We start with a nanobody of 121 residues, modelled against a DUF493 domain-containing protein from Chlorobiales.

Here is the target: MKDISFDRLQARLDEEKYPSPFVFKFIAPLERVNDVIKIFNPSPVTTKSSRNGNYISVTAELEMHSSSEIISIYRAASAIDGVILL

And here is the starting design: EVQLVESGGGLVQAGGSLRLSCAASGRTPDIGTMGWFRQAPGKERTFVARIFVAAGISYYADSVKGRFTISRDNAKNTVYLQMNSLKPEDTAIYYCAAIGGSSKGGRYNYWGQGTQVTVSS

The two are predicted to dock like this:
């Protein structure tokens, strides 16, 4: 299991005021994109294909209530094989 | 349109439990997120808990983590807040809220009228 540290990101996110809208962006392999979309569905989720069609960008904007909430969503997405957090 | 109606509030002794319900009606297939907020007298409304409807992923404010559980009825567009080990500082009006497809900027765009929870010592 991959263990990803978000300490620097969380420290930066702690400087923001909450509640606040936050834009999540992910890149997912085509075969995994539905797993990413399910985190948010049916809330506003936008997808865009790469030039080759093998990867899909996923964008979601949601009101967030703390840095910890944002990190928890990043952790959920990072557990999906091949997903890149932007 | 979506309408949210809370129920289950009341007076309870410290250490006790209550279960709040939030029934959603109207154009409910557009709802992706449901949550609970609370407002104590003289204070700002604050976040309590949220659930992503499809994935079932929940998140809690630190002040209630381990004591409160948000859940969704698999049969209906109803969300619950099970509140255990209640403390006097949990006294507030509790609001149900939702983020639906018509939301701008990902904000909670549907709100209930609130239900009063009073915890006496």
């Amino acid at each position: 299991m991959k263990d990803i540290s978000f300490d620097r990101l969380q420290a930066r996110l702690d400087e923001e005021k909450y509640p606040s809208p936050f834009v999540f962006k992910f890149i997912a392999p085509l075969e995994r994109v539905n797993d990413v979309i399910k985190i948010f569905n049916p809330s506003p989720v936008t997808t865009k294909s790469s030039r080759n069609g093998n990867y899909i960008s996923v964008t979601a904007e949601l009101e967030m209530h703390s840095s910890s909430e944002i990190i928890s969503i990043y952790r959920a997405a990072s557990a999906i094989d091949g997903v890149i957090l932007l | 349109e979506v309408q949210l109606v809370e129920s289950g509030g009341g007076l309870v002794q410290a250490g006790g439990s209550l279960r709040l319900s939030c029934a959603a009606s109207g154009r409910t297939p557009d709802i992706g997120t449901m949550g609970w907020f609370r407002q104590a007298p003289g204070k700002e409304r604050t976040f309590v808990a949220r659930i992503f409807v499809a994935a079932g992923i929940s998140y809690y404010a630190d002040s209630v983590k381990g004591r409160f559980t948000i859940s969704r009825d698999n049969a209906k567009n109803t969300v619950y807040l099970q509140m255990n080990s209640l403390k006097p500082e949990d006294t507030a009006i509790y609001y149900c809220a939702a983020i639906g497809g018509s939301s701008k900027g990902g904000r909670y765009n549907y709100w209930g009228q609130g239900t009063q929870v009073t915890v006496s010592s």

Every structure and outcome we discuss is a computer prediction, with nothing measured at the bench. Residues are numbered sequentially along each chain, not by an antibody scheme.

Let's look at how the nanobody sits. In CDR2, Arg50 forms a salt bridge with target Glu69, and Phe52 rests in a hydrophobic patch made of target Ile39, Phe40, Leu62 and Ile73. Nearby, Ala55 touches target Ile39, while Tyr59 hydrogen-bonds to target Ser66 and the backbone of Glu69.

In CDR3, Ile99 meets target Leu62, Gly106 makes a backbone-to-backbone hydrogen bond with target Glu63, and Tyr108 lies against target Glu63 and His65. The framework's Phe37 and Phe47 also contact that histidine, and Thr33 of CDR1 hydrogen-bonds to target Ser43.

Each variant is built from, and compared with, the best design so far, which we call the parent.

## Variant 1: positions 32 and 55

We begin with leucine in place of Gly32 in CDR1 and tryptophan in place of Ala55 in CDR2. Predicted binding is greatly reduced. In the parent, Gly32 grazes the target from Phe40 to Ser43, and Ala55 sits against target Ile39. With both enlarged, the nanobody has no reliable placement. Crowding is plausible, though we cannot say at which site.

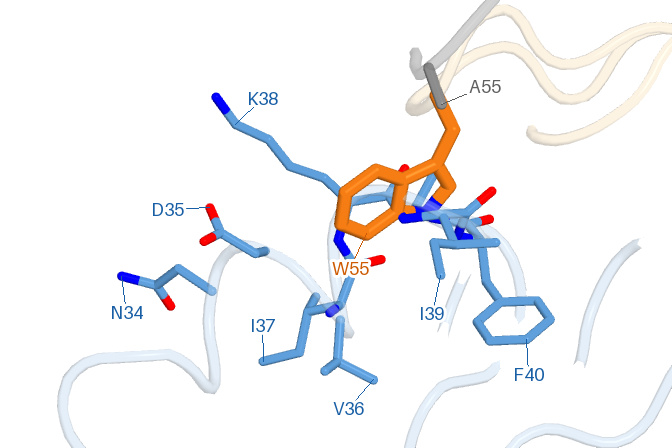
Tryptophan in place of Ala55, overlaid on the parent's pose near target Lys38 and Ile39, with the old side chain gray, the new one orange and target residues blue. These views use one predicted model apiece and draw its polar contacts as dashes; some don't hold up in repeat predictions, and the text doesn't count them.

## Variant 2: positions 106 and 108

In CDR3, we now have asparagine in place of Gly106 and lysine in place of Tyr108. This variant underperforms badly in silico, and its position on the target becomes uncertain. Both original residues engage target Glu63. Asparagine may disturb the backbone pairing there, and lysine lacks a flat ring to lay against target His65.

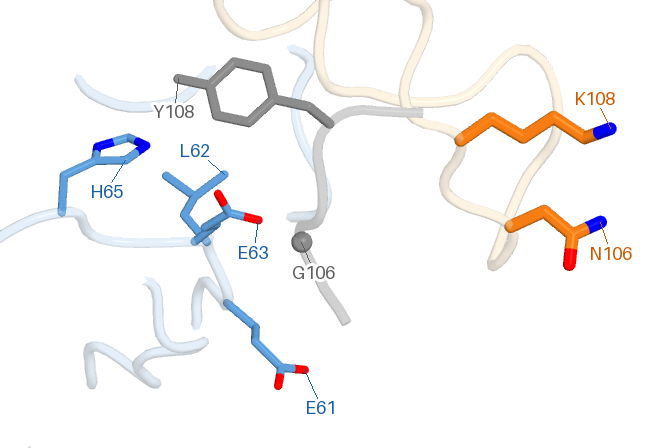
Asparagine in place of Gly106 and lysine in place of Tyr108, overlaid on the parent's pose beside target Glu63 and His65.

## Variant 3: positions 55 and 59

Next come valine in place of Ala55 and phenylalanine in place of Tyr59, both in CDR2. Together they are expected to enhance affinity greatly. Valine reaches target Lys38 as well as Ile39, covering more of that helix. Phenylalanine gives up the tyrosine's hydrogen bonds but lies against target Ser66, Ser68 and Glu69.

Elsewhere in the binder, Arg50 gains a hydrogen bond to the backbone of target Glu63, Tyr108 gains one to target His65, and Ala54 meets target Lys38. Binder Thr33 loses its hydrogen bond, and Phe52 leaves target Ile39. The benefit may come from this overall settling, so neither mutation gets sole credit. We carry both forward.

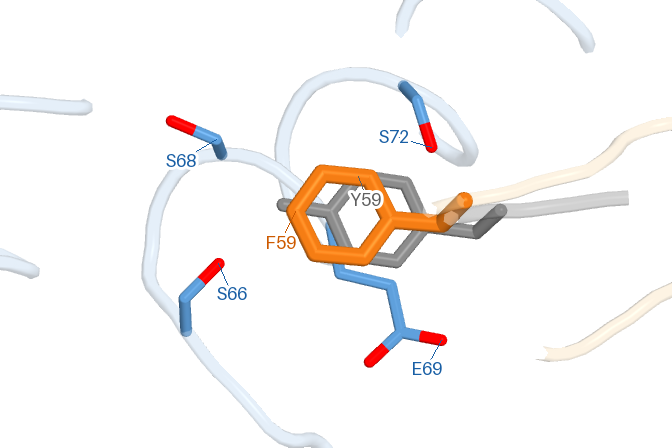
Phenylalanine in place of Tyr59, beside target Ser66, Ser68 and Glu69.

## Variant 4: positions 59 and 101

Now take tyrosine in place of Phe59, with serine in place of Gly101 in CDR3. The result is far inferior by the score. The restored hydroxyl bonds to target Ser66, and the serine firms up a faint contact with target Pro42, while binder Ala54 loses touch with target Lys38. These small changes don't explain so large a drop.

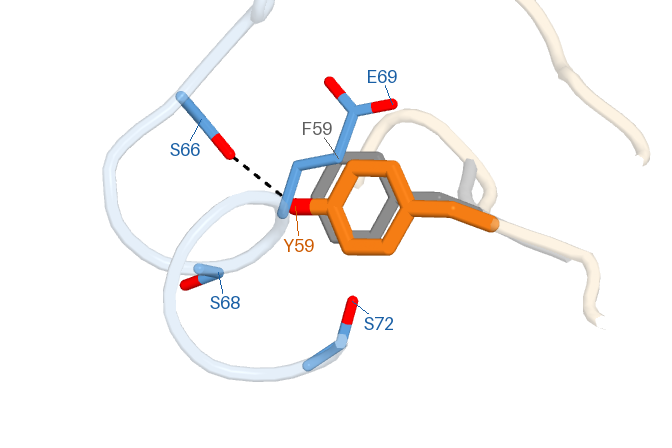
Tyrosine in place of Phe59, with target Ser66, Ser68 and Glu69.

## Variant 5: positions 54 and 59

Within CDR2, we put glycine in place of Ala54 and histidine in place of Phe59. Predicted binding is improved. Histidine keeps a ring against target Ser68 and Glu69 and adds a hydrogen bond to Ser66, which seems to suit this polar surface. Glycine only skims target Lys38, while binder Ser103 gains contact with target Pro44.

Remember that tyrosine also bonds to that serine, so the bond alone is an unlikely explanation. Both mutations enter the new parent.

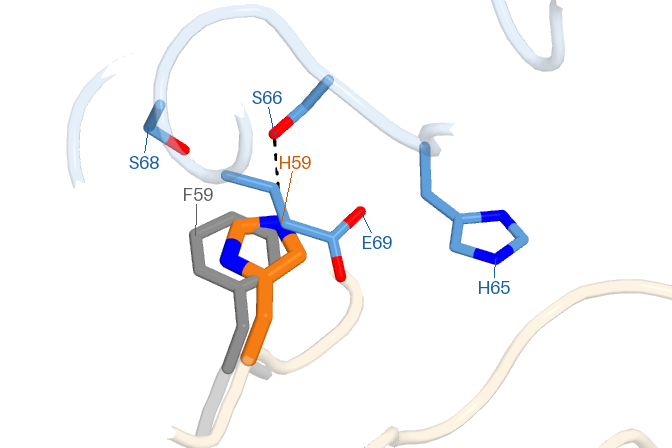
Histidine in place of Phe59, among target His65, Ser66, Ser68 and Glu69.

## Variant 6: positions 101 and 108

What about lysine in place of Gly101 and histidine in place of Tyr108? This CDR3 pair is expected to reduce affinity. Lysine merely brushes target Pro42 and Pro44. Histidine loses the tyrosine's contact with target Glu63 and its hydrogen bond to target His65, perhaps because it is too short. Meanwhile, binder Phe52 picks up target Glu69, and binder Ile57 loses its contact with target Ile73.

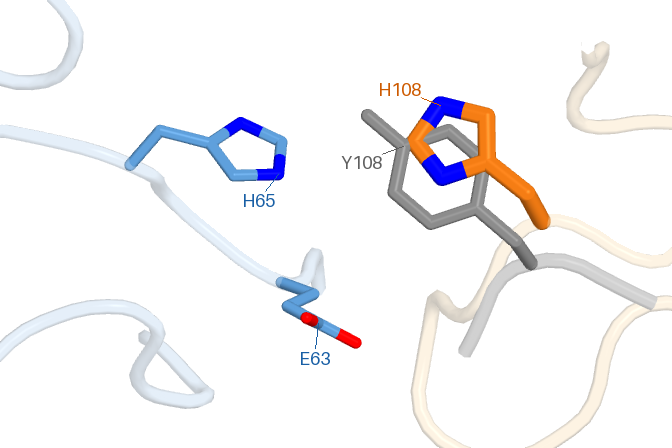
Histidine in place of Tyr108, next to target Glu63 and His65.

## Variant 7: positions 50 and 105

Here we have histidine in place of Arg50 in CDR2 and histidine in place of Gly105 in CDR3. The combination is predicted to be severely damaging, and no dependable binding mode emerges. Arginine spans to both target Glu69 and the backbone of Glu63, which a shorter, mostly neutral histidine probably cannot do. Binder Gly105 has only glancing contact with target Pro21 and Glu61.

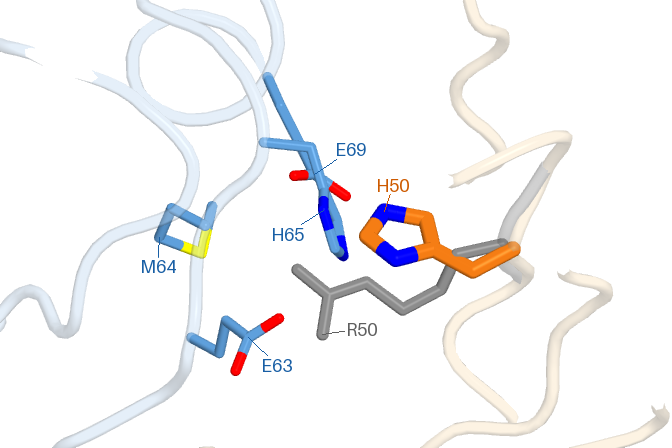
Histidine in place of Arg50, laid onto the parent's pose near target Glu63 and Glu69.

## Variant 8: positions 57 and 105

Histidine in place of Gly105 appears again, now with leucine in place of Ile57 in CDR2. Predicted binding is essentially unchanged. Leucine preserves the hydrophobic contact with target Ile73 and adds Ser72, while the histidine only skirts target Pro21 and Glu61 to Glu63. The parent stays, but we learn something: His105 can be accommodated, which points to the loss of Arg50 as the previous variant's problem.

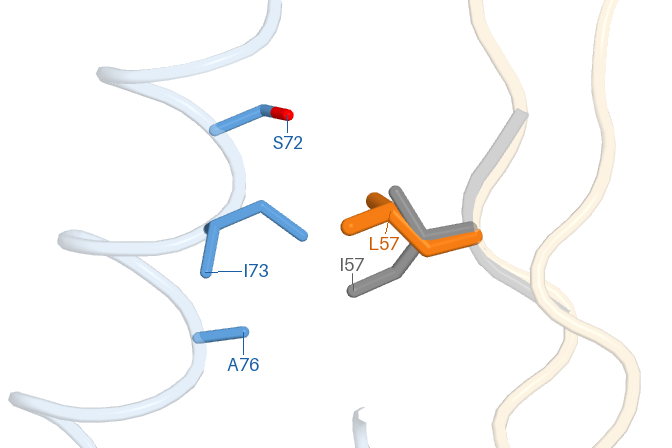
Leucine in place of Ile57, by target Ser72, Ile73 and Ala76.

## Variant 9: positions 54 and 108

With glutamine in place of Gly54 and serine in place of Tyr108, predicted binding is sharply reduced. The complex is too uncertain for us to read new contacts. Serine keeps a hydroxyl but lacks the ring that covers target Glu63 and His65. Glutamine adds bulk near target Lys38 and may contribute too.

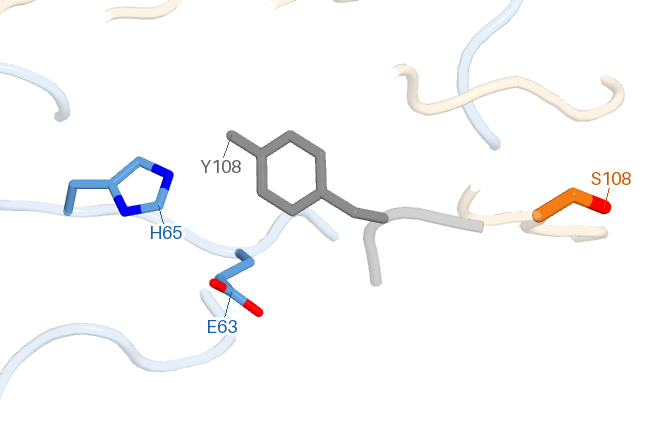
Serine in place of Tyr108, superimposed on the parent's pose at target Glu63 and His65.

## Variant 10: positions 103 and 108

This variant pairs asparagine in place of Ser103 with serine in place of Tyr108. By the score it is far inferior, and again it finds no convincing placement. Asparagine might fit poorly where the small serine meets target Pro44. The mutation shared with the previous variant makes the missing tyrosine a natural suspect, although neither variant isolates it.

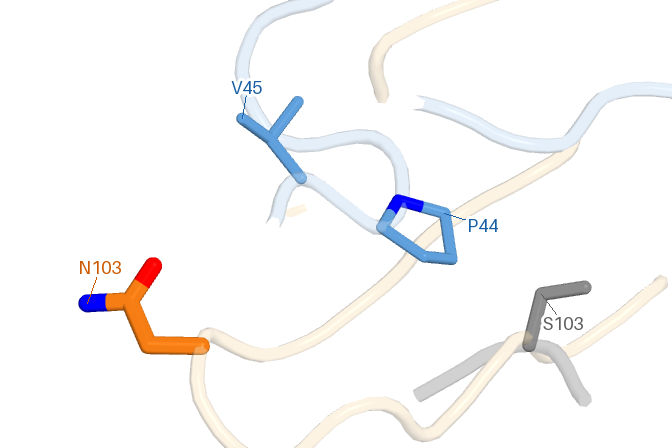
Asparagine in place of Ser103, overlaid on the parent's pose beside target Pro44 and Val45.

## Variant 11: positions 50 and 55

Back in CDR2, consider threonine in place of Arg50 and methionine in place of Val55. They are expected to reduce affinity substantially, and the docking is unresolved. Threonine is short and uncharged, so it cannot replace the salt bridge to target Glu69. Methionine may also fit target Lys38 and Ile39 less neatly than the compact valine.

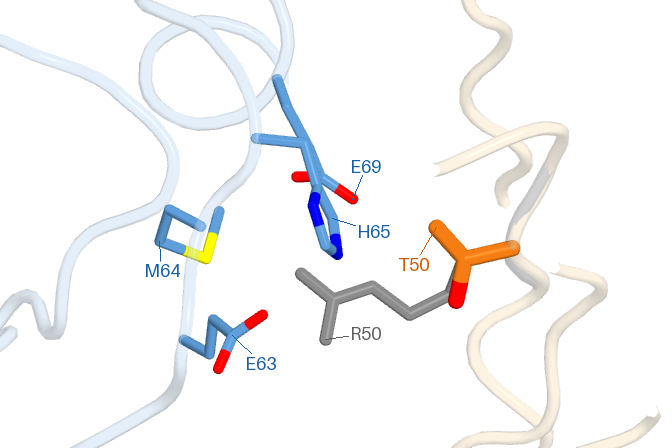
Threonine in place of Arg50, set on the parent's pose with target Glu63 and Glu69.

## Variant 12: positions 57 and 108

Two charges arrive together: lysine in place of Ile57 and aspartate in place of Tyr108. The variant underperforms by a wide margin in silico, leaving no trustworthy pose. Judging from the parent, lysine would bring charge to the hydrophobic Ile73 of the target, and aspartate would sit near the like-charged target Glu63. Either could be costly.

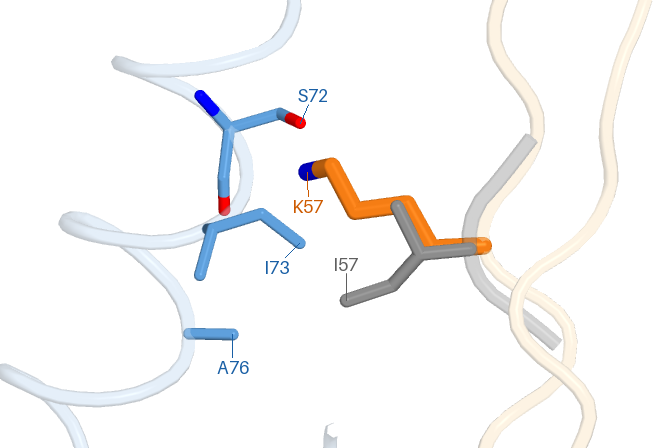
Lysine in place of Ile57, laid onto the parent's pose by target Ser72, Ile73 and Ala76.

## Variant 13: positions 32 and 50

Now we try tyrosine in place of Gly32 and tyrosine in place of Arg50. This is predicted to be highly damaging, with no well-defined arrangement of the two chains. One ring removes the positive charge facing target Glu69. The other may crowd the target loop around Pro42.

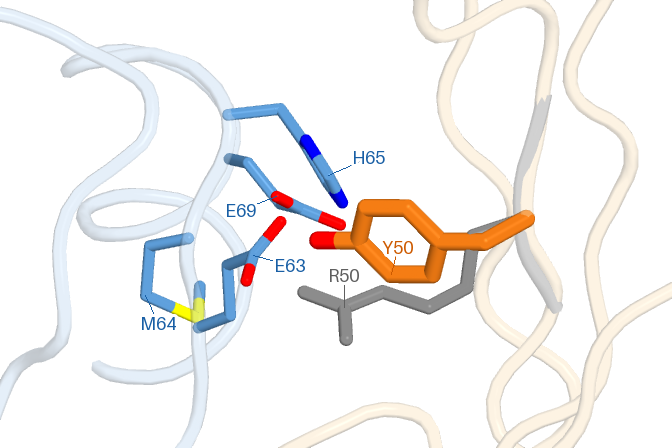
Tyrosine in place of Arg50, overlaid on the parent's pose near target Glu63, His65 and Glu69.

## Variant 14: positions 32 and 54

Alanine in place of Gly32 and alanine in place of Gly54 each add one methyl group. Predicted binding is greatly reduced, and the nanobody cannot be placed with confidence. Both glycines touch the target only lightly, so lost contacts don't explain this. Because Ala54 is present in earlier parents, suspicion falls on position 32, where tight space or backbone shape may favor glycine.

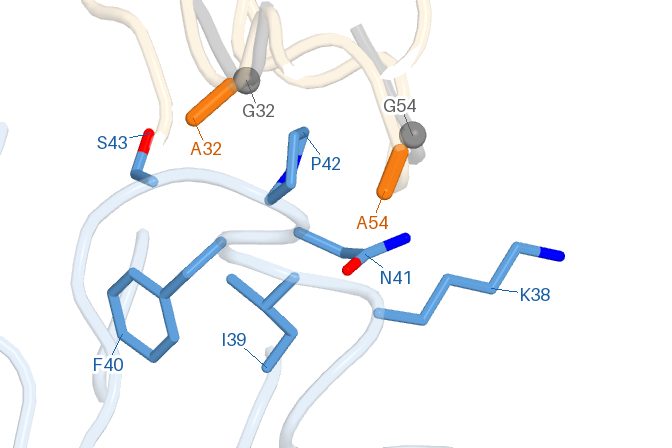
Alanine in place of both Gly32 and Gly54, superimposed on the parent's pose along target Lys38 to Ser43.

## Variant 15: positions 59 and 99

Next we have tyrosine in place of His59 and, in CDR3, valine in place of Ile99. In silico, the pair underperforms heavily. Tyrosine keeps the same partners as histidine, but valine, one carbon smaller, no longer holds target Leu62. Binder Ser103 also loses target Pro44, and binder Tyr108 loses target Glu63. That suggests a loosened CDR3, though the mutation at 59 may share the blame.

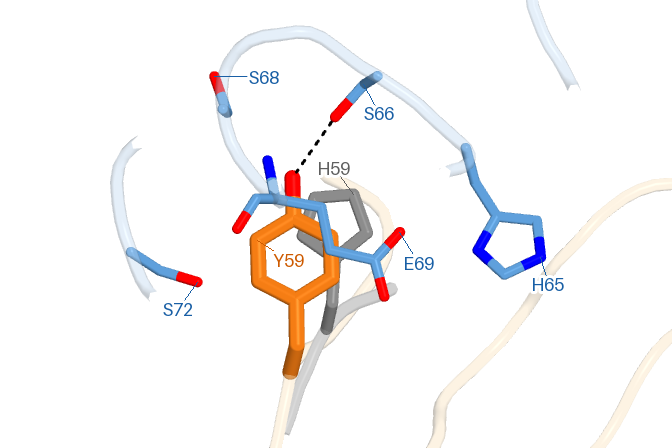
Tyrosine in place of His59, alongside target Ser66, Ser68 and Glu69.

## Variant 16: positions 31 and 32

In CDR1, take leucine in place of Ile31 and isoleucine in place of Gly32. This variant is far inferior by the score. Where the old residues only graze the surface, Leu31 makes a backbone hydrogen bond to target Asn41, and Ile32 presses against target Phe40, Pro44 and Leu62. However, the nanobody shifts, and its Ser103 loses target Pro44. The new contacts apparently come at the expense of the overall fit.

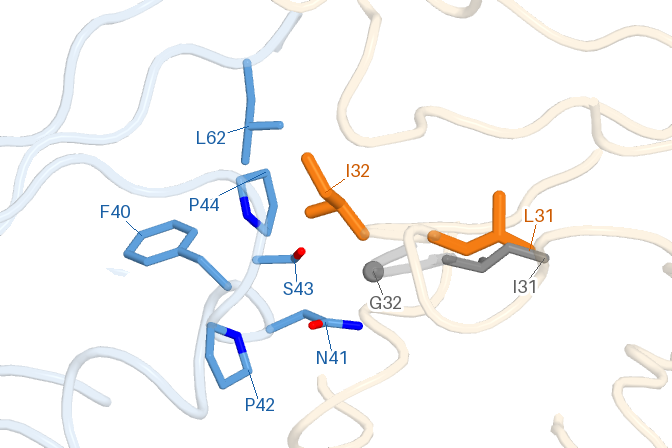
Leucine in place of Ile31 and isoleucine in place of Gly32, with target Phe40 to Pro44 and Leu62.

## Variant 17: positions 52 and 100

Here the mutations are isoleucine in place of Phe52 in CDR2 and asparagine in place of Gly100 in CDR3. They are expected to reduce affinity markedly, and the modelled complex is unreliable. Isoleucine is still hydrophobic, but it may not bridge target Leu62 and Ile73 as the ring does. Asparagine could crowd target Pro42 to Pro44, which the glycine just skims.

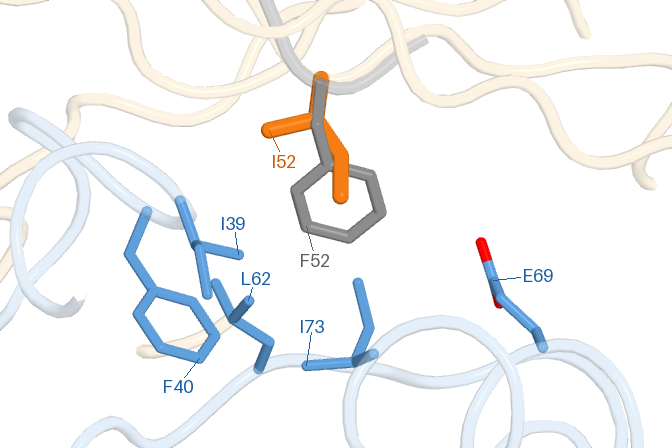
Isoleucine in place of Phe52, set on the parent's pose among target Ile39, Phe40, Leu62 and Ile73.

## What this target wants

The best design overall is variant 5, far superior to the start by the score and with a confidently predicted interface. It carries glycine in place of Ala54, valine in place of Ala55 and histidine in place of Tyr59.

Here is its sequence: EVQLVESGGGLVQAGGSLRLSCAASGRTPDIGTMGWFRQAPGKERTFVARIFVGVGISHYADSVKGRFTISRDNAKNTVYLQMNSLKPEDTAIYYCAAIGGSSKGGRYNYWGQGTQVTVSS

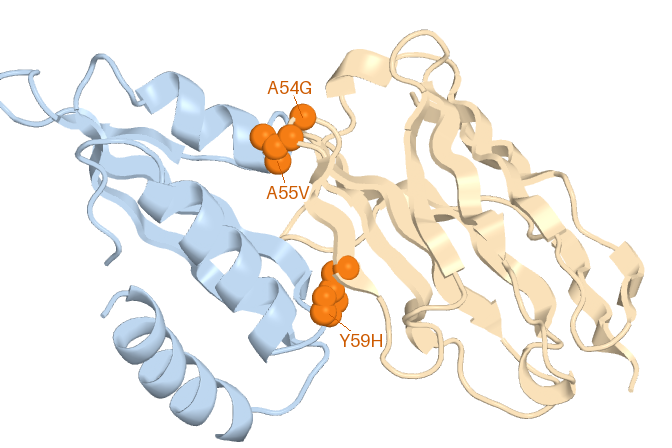
The whole final complex, with the target pale blue, the binder pale orange and the side chains that differ from the start as orange spheres.

So what do the predictions favor? They favor a long, positive side chain at binder position 50, where arginine joins target Glu69 and the backbone of Glu63. They favor aromatic rings around target His65, supplied by binder Phe37, Phe47 and Tyr108, with Gly106 pairing against the target strand. Every variant that replaces Arg50 or Tyr108 underperforms, although each also carries another mutation.

For target Leu62 and Ile73, the preference is for hydrophobic side chains with enough reach: phenylalanine at binder position 52, isoleucine at 99, and isoleucine or leucine at 57. The predicted gains come in pairs within CDR2, ending with a compact valine at 55 against target Lys38 and Ile39, glycine beside it, and a polar ring at 59 next to target Ser66.

The predictions argue against removing the charge at binder position 50, putting small or charged residues at 108, or shortening 99. They also favor keeping glycine at 32, 100 and 101, opposite the target loop around Pro42, where even variants that gain contacts are predicted to bind less well.